Designing a Minibinder for a DUF4148 Domain-Containing Protein

The target is a DUF4148 domain-containing protein from Pseudomonadota.

Target sequence: MIRTGLLLGAFVAAGAFAADGAGVAQRDVNQQNRIAAGLDSGQLTTREAASLEHKESVVGRMEAQALKDGELTAGESAKLDAAQDHVSQAIRHQKHDAQVGNPDSASAERMQASVQRSANQEARIQQGLESGSLSGQEAARLEHGQARVNHRQARSGADGHVGAREAHGMQHSQGRQSARIYGKKHN

Starting binder sequence: SELEEEFAAETSALFEQFKEAARPVFLKYGDSEDEESEELFDESFSRVLSSFLRKYAALKRRQARRRAQ

Computed backbone of the complex, before any changes:
Amino acid sequence: MIRTGLLLGAFVAAGAFAADGAGVAQRDVNQQNRIAAGLDSGQLTTREAASLEHKESVVGRMEAQALKDGELTAGESAKLDAAQDHVSQAIRHQKHDAQVGNPDSASAERMQASVQRSANQEARIQQGLESGSLSGQEAARLEHGQARVNHRQARSGADGHVGAREAHGMQHSQGRQSARIYGKKHN
Amino acid sequence: SELEEEFAAETSALFEQFKEAARPVFLKYGDSEDEESEELFDESFSRVLSSFLRKYAALKRRQARRRAQ
Repeated sequence: MIRTGLLLGAFVAAGAFAADGAGVAQRDVNQQNRIAAGLDSGQLTTREAASLEHKESVVGRMEAQALKDGELTAGESAKLDAAQDHVSQAIRHQKHDAQVGNPDSASAERMQASVQRSANQEARIQQGLESGSLSGQEAARLEHGQARVNHRQARSGADGHVGAREAHGMQHSQGRQSARIYGKKHN
Repeated sequence: SELEEEFAAETSALFEQFKEAARPVFLKYGDSEDEESEELFDESFSRVLSSFLRKYAALKRRQARRRAQ
């Protein structure tokens, strides 16, 4: 069973991506990477990225609520899928509108760096869930932290400008979050 | 189809309502990291989320009935 059944059974079972916490985290990774890429290419302005990060913060809190018991029901999974689909559509729409960002501006670079760091942190949460080093409840707590960072990104870029003070605030908040991820994965 | 486009627009509008309903909770509690502020955030956000989830389920039931006709 394990040798043969794991190869076949794991494929089938693992196909329910958005039905579990690791799948939810993987979609978050993908969405943050797409926002970061849009900032890097100029397809997203800083203000557009901030607006998308507010949507990410709302979805992130929804994710944390759904995972709070360490379980993700099929009904909760379907609603999270719908929420993440809505955000994916918003990213696609904003990347293809007539607005062009300046990826070389300090604001775009600061926002891009912060968003890329969020993608990397979501990947660490995903890997913790897949490996078992994070429980569902621990991941729920970490998704609270991710959502808080997303909210700070949204506020910092809301007027299209990310000054040094805002960049340091995002860096500090993400540093604290990085420590929380490390601590929960190794306790 | 025109029907599926209408359904997508209805669903998107409901998510926008949810996003805007959540905004005051984020403005009041979203930057604080202490335990009490997180508890207050969760309590307030739970109410907003529950309202959204009820409306979402009702919307999807109505859309499903219309598809069957």

All structures and binding effects described here are predicted by computation rather than measured in a laboratory.

Trial 1. The starting design is the first parent, and the mutation is L to E at position 53. L53, in the binder's second helix, rests against target K79. The variant comes out behind in the prediction and is discarded. Glutamate could pair with that lysine, but the model finds no reliable binding pose, so contacts cannot explain the result.

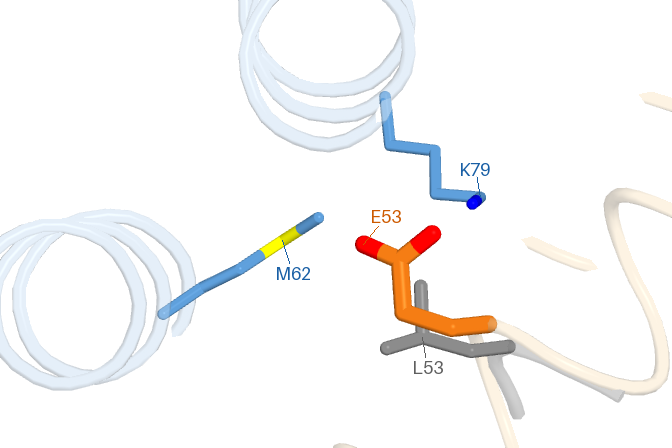
L to E at position 53 near target M62 and K79, overlaid on the parent's pose, with the old side chain gray, the new one orange and target residues blue. Each close-up shows one of several predicted models, with close polar atoms joined by dashes; the text goes by what most predictions agree on, which may be fewer bonds.

Trial 2. The mutation is F to Y at position 26, in the first helix, where the ring lies against target S57, V58, R61 and H151. Predicted affinity falls, and the parent stays. The variant's placement is uncertain, but this site may have little room for an added hydroxyl.

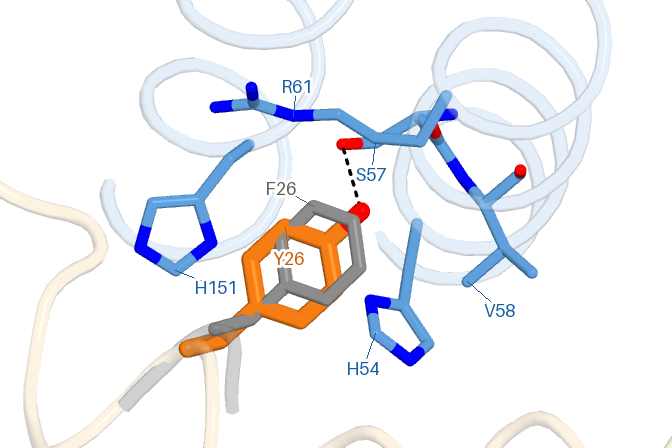
F to Y at position 26, with target H54, S57, V58, R61 and H151.

Trial 3. The first helix takes F to Y at position 15, A to V at position 22 and R to K at position 23. F15 touches target A82, A83 and H86, while A22 meets target V58 and R23 meets target H54. The combination is computed to be unfavorable and is dropped. With no dependable pose, the effect cannot be assigned to any one mutation.

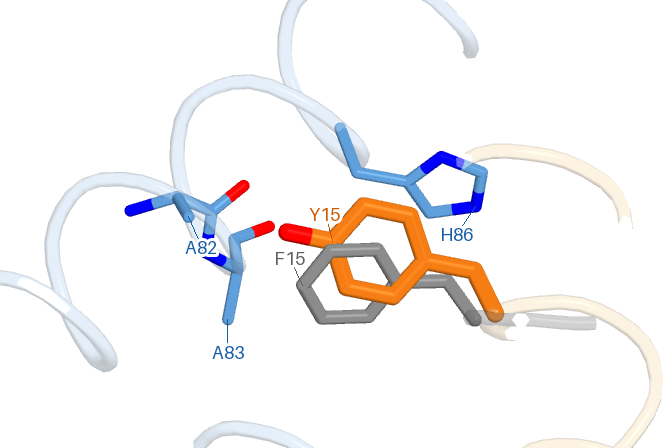
F to Y at position 15, overlaid on the parent's pose, with target A82, A83 and H86.

Trial 4. The mutation is Y to G at position 56, where the second helix lays a ring against target K79 and A82. This is predicted to impair binding, and the parent is kept. No clear pose emerges, but glycine removes the ring and tends to destabilize helices, either of which could matter.

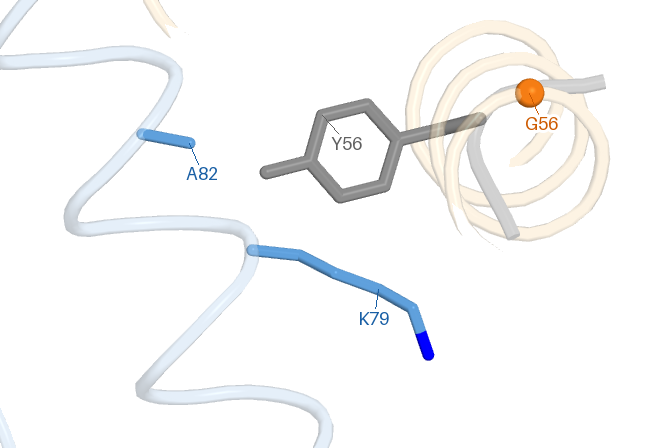
Y to G at position 56, overlaid on the parent's pose, with target K79 and A82.

Trial 5. The loop between the binder's helices takes E to T at position 33. E33 lies against target R148 and forms salt bridges with target R176 and R180. The parent comes out ahead in the prediction and stays. Although the new pose is unreliable, a short, neutral threonine is probably a poorer partner for these positively charged arginines.

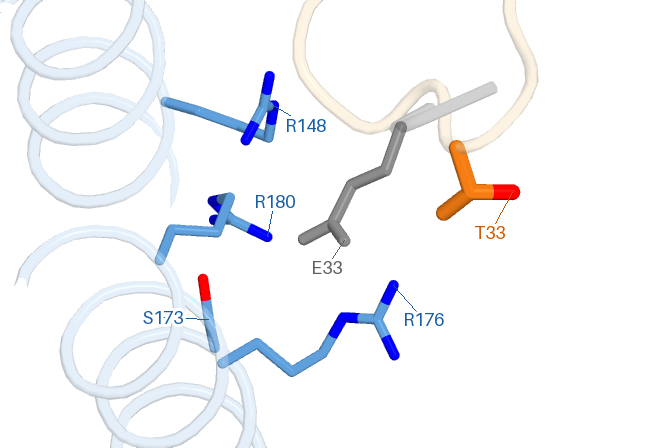
E to T at position 33, overlaid on the parent's pose, with target R148, S173, R176 and R180.

Trial 6. R to K at position 23 is now tested alone, at the contact with target H54. Predicted affinity falls, so arginine remains. The variant cannot be placed with confidence. Since both residues are positive, the difference may lie in arginine's flat guanidinium group, which can stack against histidine.

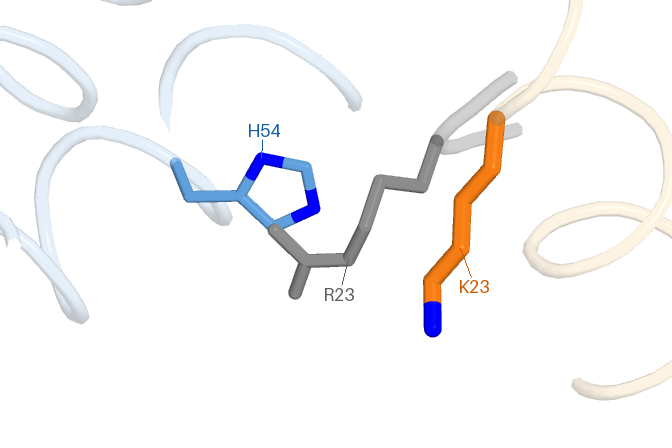
R to K at position 23, with target H54.

Trial 7. The mutations are F to L at position 26 and F to L at position 45. F26 covers target S57, V58, R61 and H151, and F45, in the second helix, touches target R61, M62 and Q65. The pair is computed to be unfavorable and is set aside. Its pose is unresolved. Leucine is hydrophobic but lacks a broad, flat face, which may matter at either position.

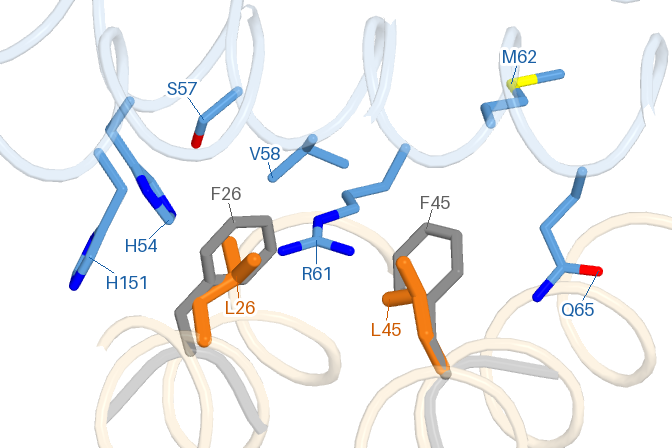
F to L at positions 26 and 45, overlaid on the parent's pose, with target H54, S57, V58, R61, M62, Q65 and H151.

Trial 8. The mutation is F to W at position 26, enlarging the ring that meets target S57, V58, R61 and H151. It comes out behind in the prediction and is rejected, again without a trustworthy pose. Together with the tyrosine result, this suggests that the site needs a particular fit and that an aromatic ring alone is insufficient.

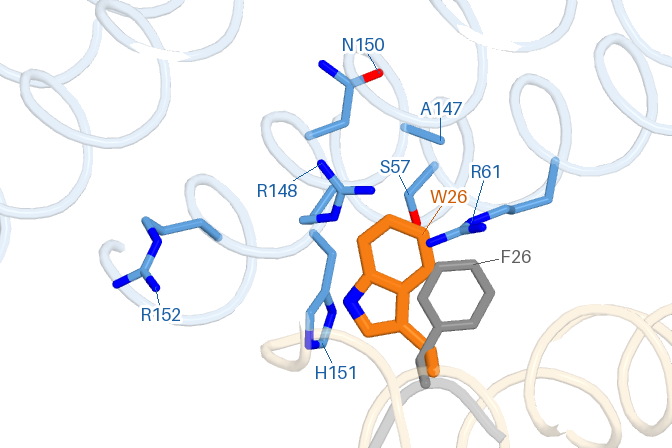
F to W at position 26, overlaid on the parent's pose, with target S57, R61, A147, R148, N150, H151 and R152.

Trial 9. The mutations are E to Q at position 16 and F to T at position 26. E16, in the first helix, forms a salt bridge with target K55 and a hydrogen bond with target H86, while F26 occupies the site around target V58 and R61. Predicted affinity falls, and neither is kept. The pose is uncertain, and the lost charge, the lost ring or both could be responsible.

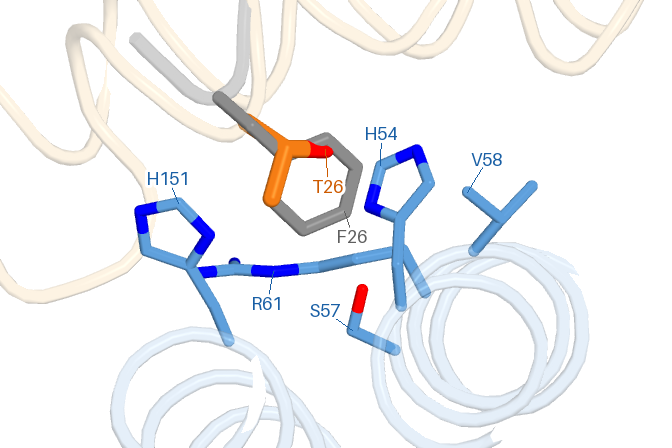
F to T at position 26, overlaid on the parent's pose, with target H54, S57, V58, R61 and H151.

Trial 10. The mutations are R to H at position 23, beside target H54, and F to D at position 45, against target R61, M62 and Q65. They are predicted to impair binding, so the starting design remains the parent. No convincing pose is found. Aspartate may cover this partly hydrophobic surface poorly, though the loss of R23 could also account for the result.

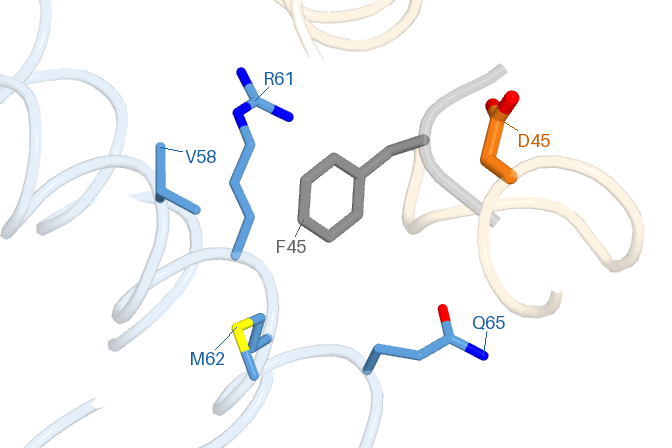
F to D at position 45, with target V58, R61, M62 and Q65.

Trial 11. The mutation is F to Y at position 52, in the second helix, where the ring only grazes target M62. The variant comes out ahead in the prediction and becomes the parent. Y52 makes the same marginal contact, which leaves the gain unexplained.

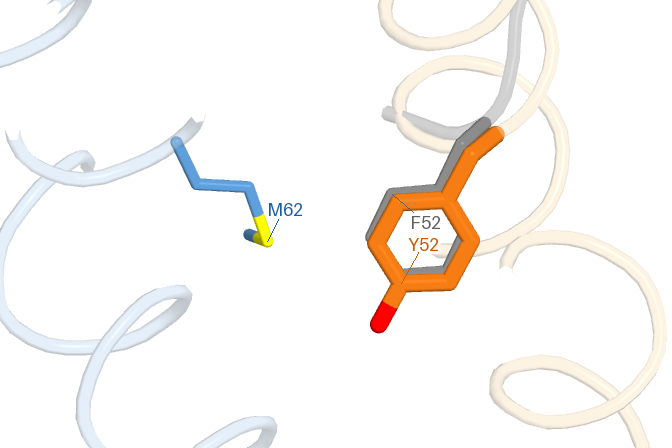
F to Y at position 52, with target M62.

Trial 12. The first helix takes T to N at position 11 and K to A at position 19. T11 has no lasting contact with the target. K19 makes a backbone hydrogen bond to target H54 and lies against target H54 and K55, bringing positive charges close together. Predicted affinity rises sharply, and both mutations are carried forward. N11 also stays clear of the target, while A19 keeps only the backbone bond. Relief of repulsion from target K55 is a plausible cause, although neither mutation is tested alone.

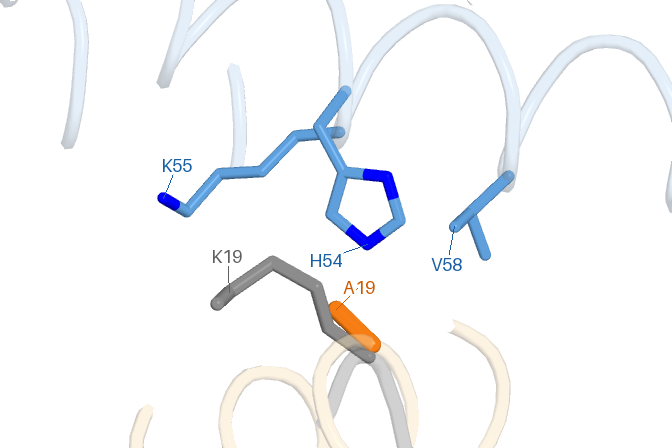
K to A at position 19, with target H54, K55 and V58.

Trial 13. The mutations are E to S at position 16 and A to H at position 19. E16 pairs with target K55 and both touches and hydrogen-bonds to target H86, while A19 bonds through its backbone to target H54. The variant comes out far behind in the prediction and is discarded. S16 makes no persistent contact, and H19 lies against target H54 and K55 without the backbone bond. Serine is probably too short to replace glutamate and lacks its charge, but histidine's bulk may share the cost.

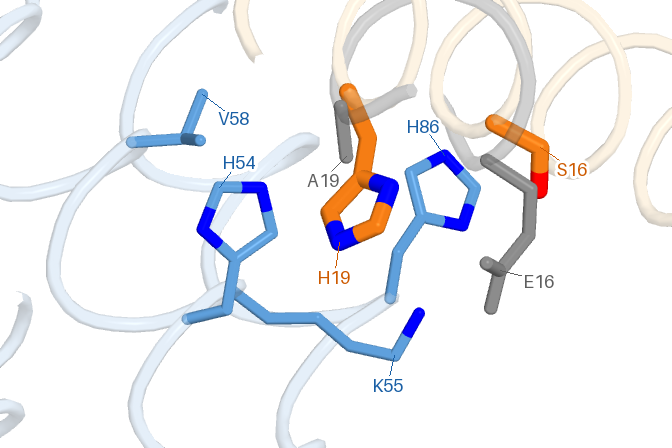
A to H at position 19 and E to S at position 16, with target H54, K55, V58 and H86.

Trial 14. The second helix takes D to E at position 42, L to E at position 53 and Y to F at position 56. In the parent, D42 forms a salt bridge with target R61, L53 touches target K79, and Y56 touches target A82. The set is predicted to improve binding and becomes the new parent. E42 preserves its salt bridge, E53 adds one to target K79, and F56 spreads across target A78, K79 and A82. Elsewhere, binder Y52 reaches target K79, and binder S12 and D31 gain hydrogen bonds to target H86 and H151, respectively. Binder E33 loses target R180, and binder F45 loses target V58 and M62. Better charge pairing and packing around K79 may explain the gain. Because E53 alone was computed to be unfavorable in trial 1, any benefit from it seems to depend on the surrounding sequence.

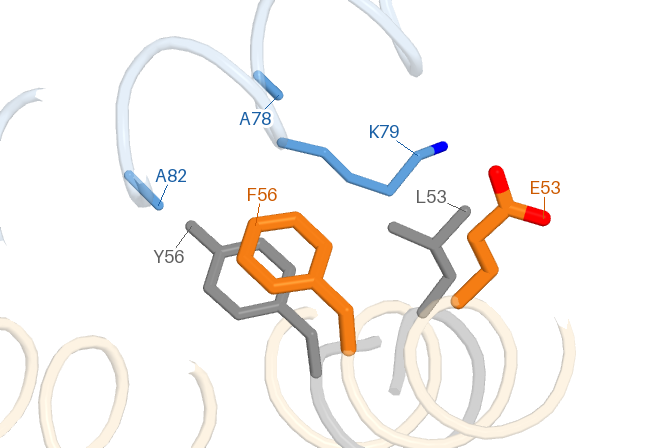
Y to F at position 56 and L to E at position 53, with target A78, K79 and A82.

Trial 15. The mutation is S to P at position 32, a loop residue whose backbone hydrogen-bonds to target R148. Predicted affinity is essentially unchanged, and the parent is retained. P32 keeps that bond, although binder D31 loses its hydrogen bond to target H151. The substitution is probably tolerated because the contact with R148 does not use the side chain.

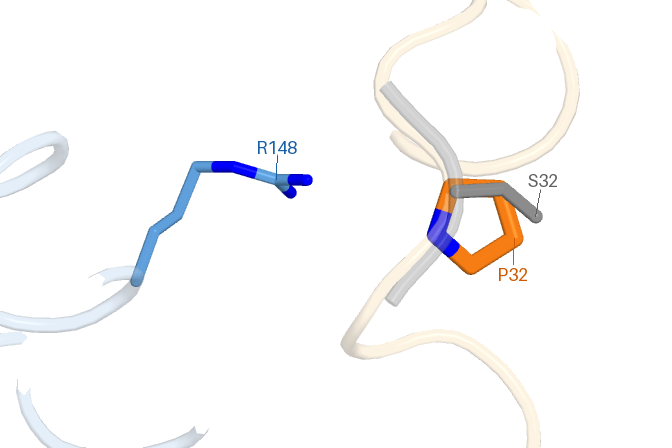
S to P at position 32, with target R148.

Trial 16. The second helix takes E to W at position 38, E to W at position 42 and F to Y at position 45. E38 forms salt bridges with target R61 and R148 and a hydrogen bond with target H144. E42 also pairs with target R61, and F45 lies against it. The combination is computed to be strongly unfavorable and is rejected. W38 now rests on target R141 and H144, and W42 on target Q65 and K68, while Y45 stays against R61 and bonds to the backbone of target V58. Other contacts shift too, with binder E33 regaining target R180 and binder Y52 leaving target K79. The new packing probably cannot compensate for the salt bridges lost at positions 38 and 42, though the individual effects are not separated.

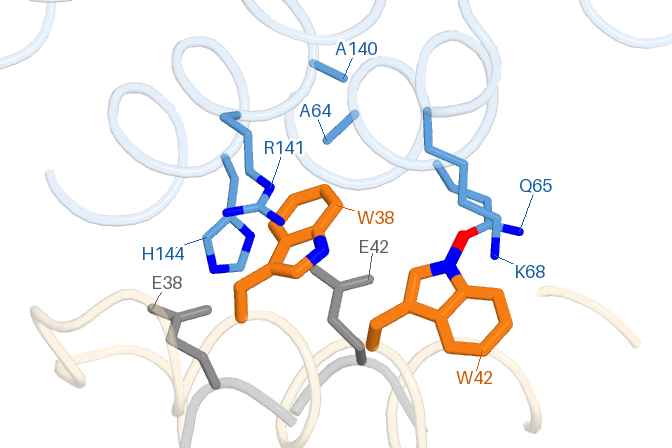
E to W at positions 38 and 42, with the parent overlaid on the new pose and target A64, Q65, K68, A140, R141 and H144 drawn.

The best design is the product of trial 14, carrying N11, A19, E42, Y52, E53 and F56. It comes out far ahead of the starting design in the prediction, and its interface is modelled with confidence.

Final binder sequence: SELEEEFAAENSALFEQFAEAARPVFLKYGDSEDEESEELFEESFSRVLSSYERKFAALKRRQARRRAQ

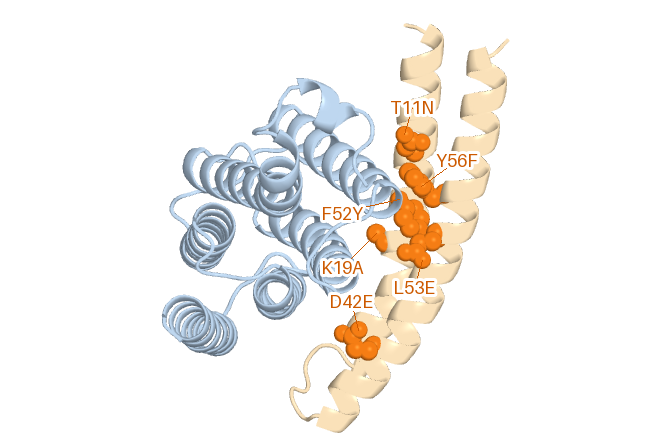
The final complex, with the target pale blue, the binder pale orange and side chains that differ from the start shown as orange spheres.

Against this target, the predictions favor acidic side chains facing its lysines and arginines. Binder E16 pairs with target K55, D31 with R155, E33 with R148 and R176, E38 with R61 and R148, E42 with R61, and E53, in this sequence context, with K79.

They also favor aromatic rings on the target's helical surfaces. Binder F15 and F18 cover target V58 and its surroundings, F41 and F45 flank target R61, and Y52 and F56 meet target K79. At binder position 26, between target V58, R61 and H151, phenylalanine is preferred to both tyrosine and tryptophan. Arginine is preferred to lysine at position 23, beside target H54, and a small, neutral residue appears to suit position 19. Position 32 accepts serine or proline.

The predictions argue against shrinking the rings at binder positions 26, 45 and 56, removing the negative charge at 16, 33, 38 or 42, and placing a positive or bulky side chain at 19, near target K55. Several of these cautions rest on combined mutations or uncertain poses and are therefore tentative.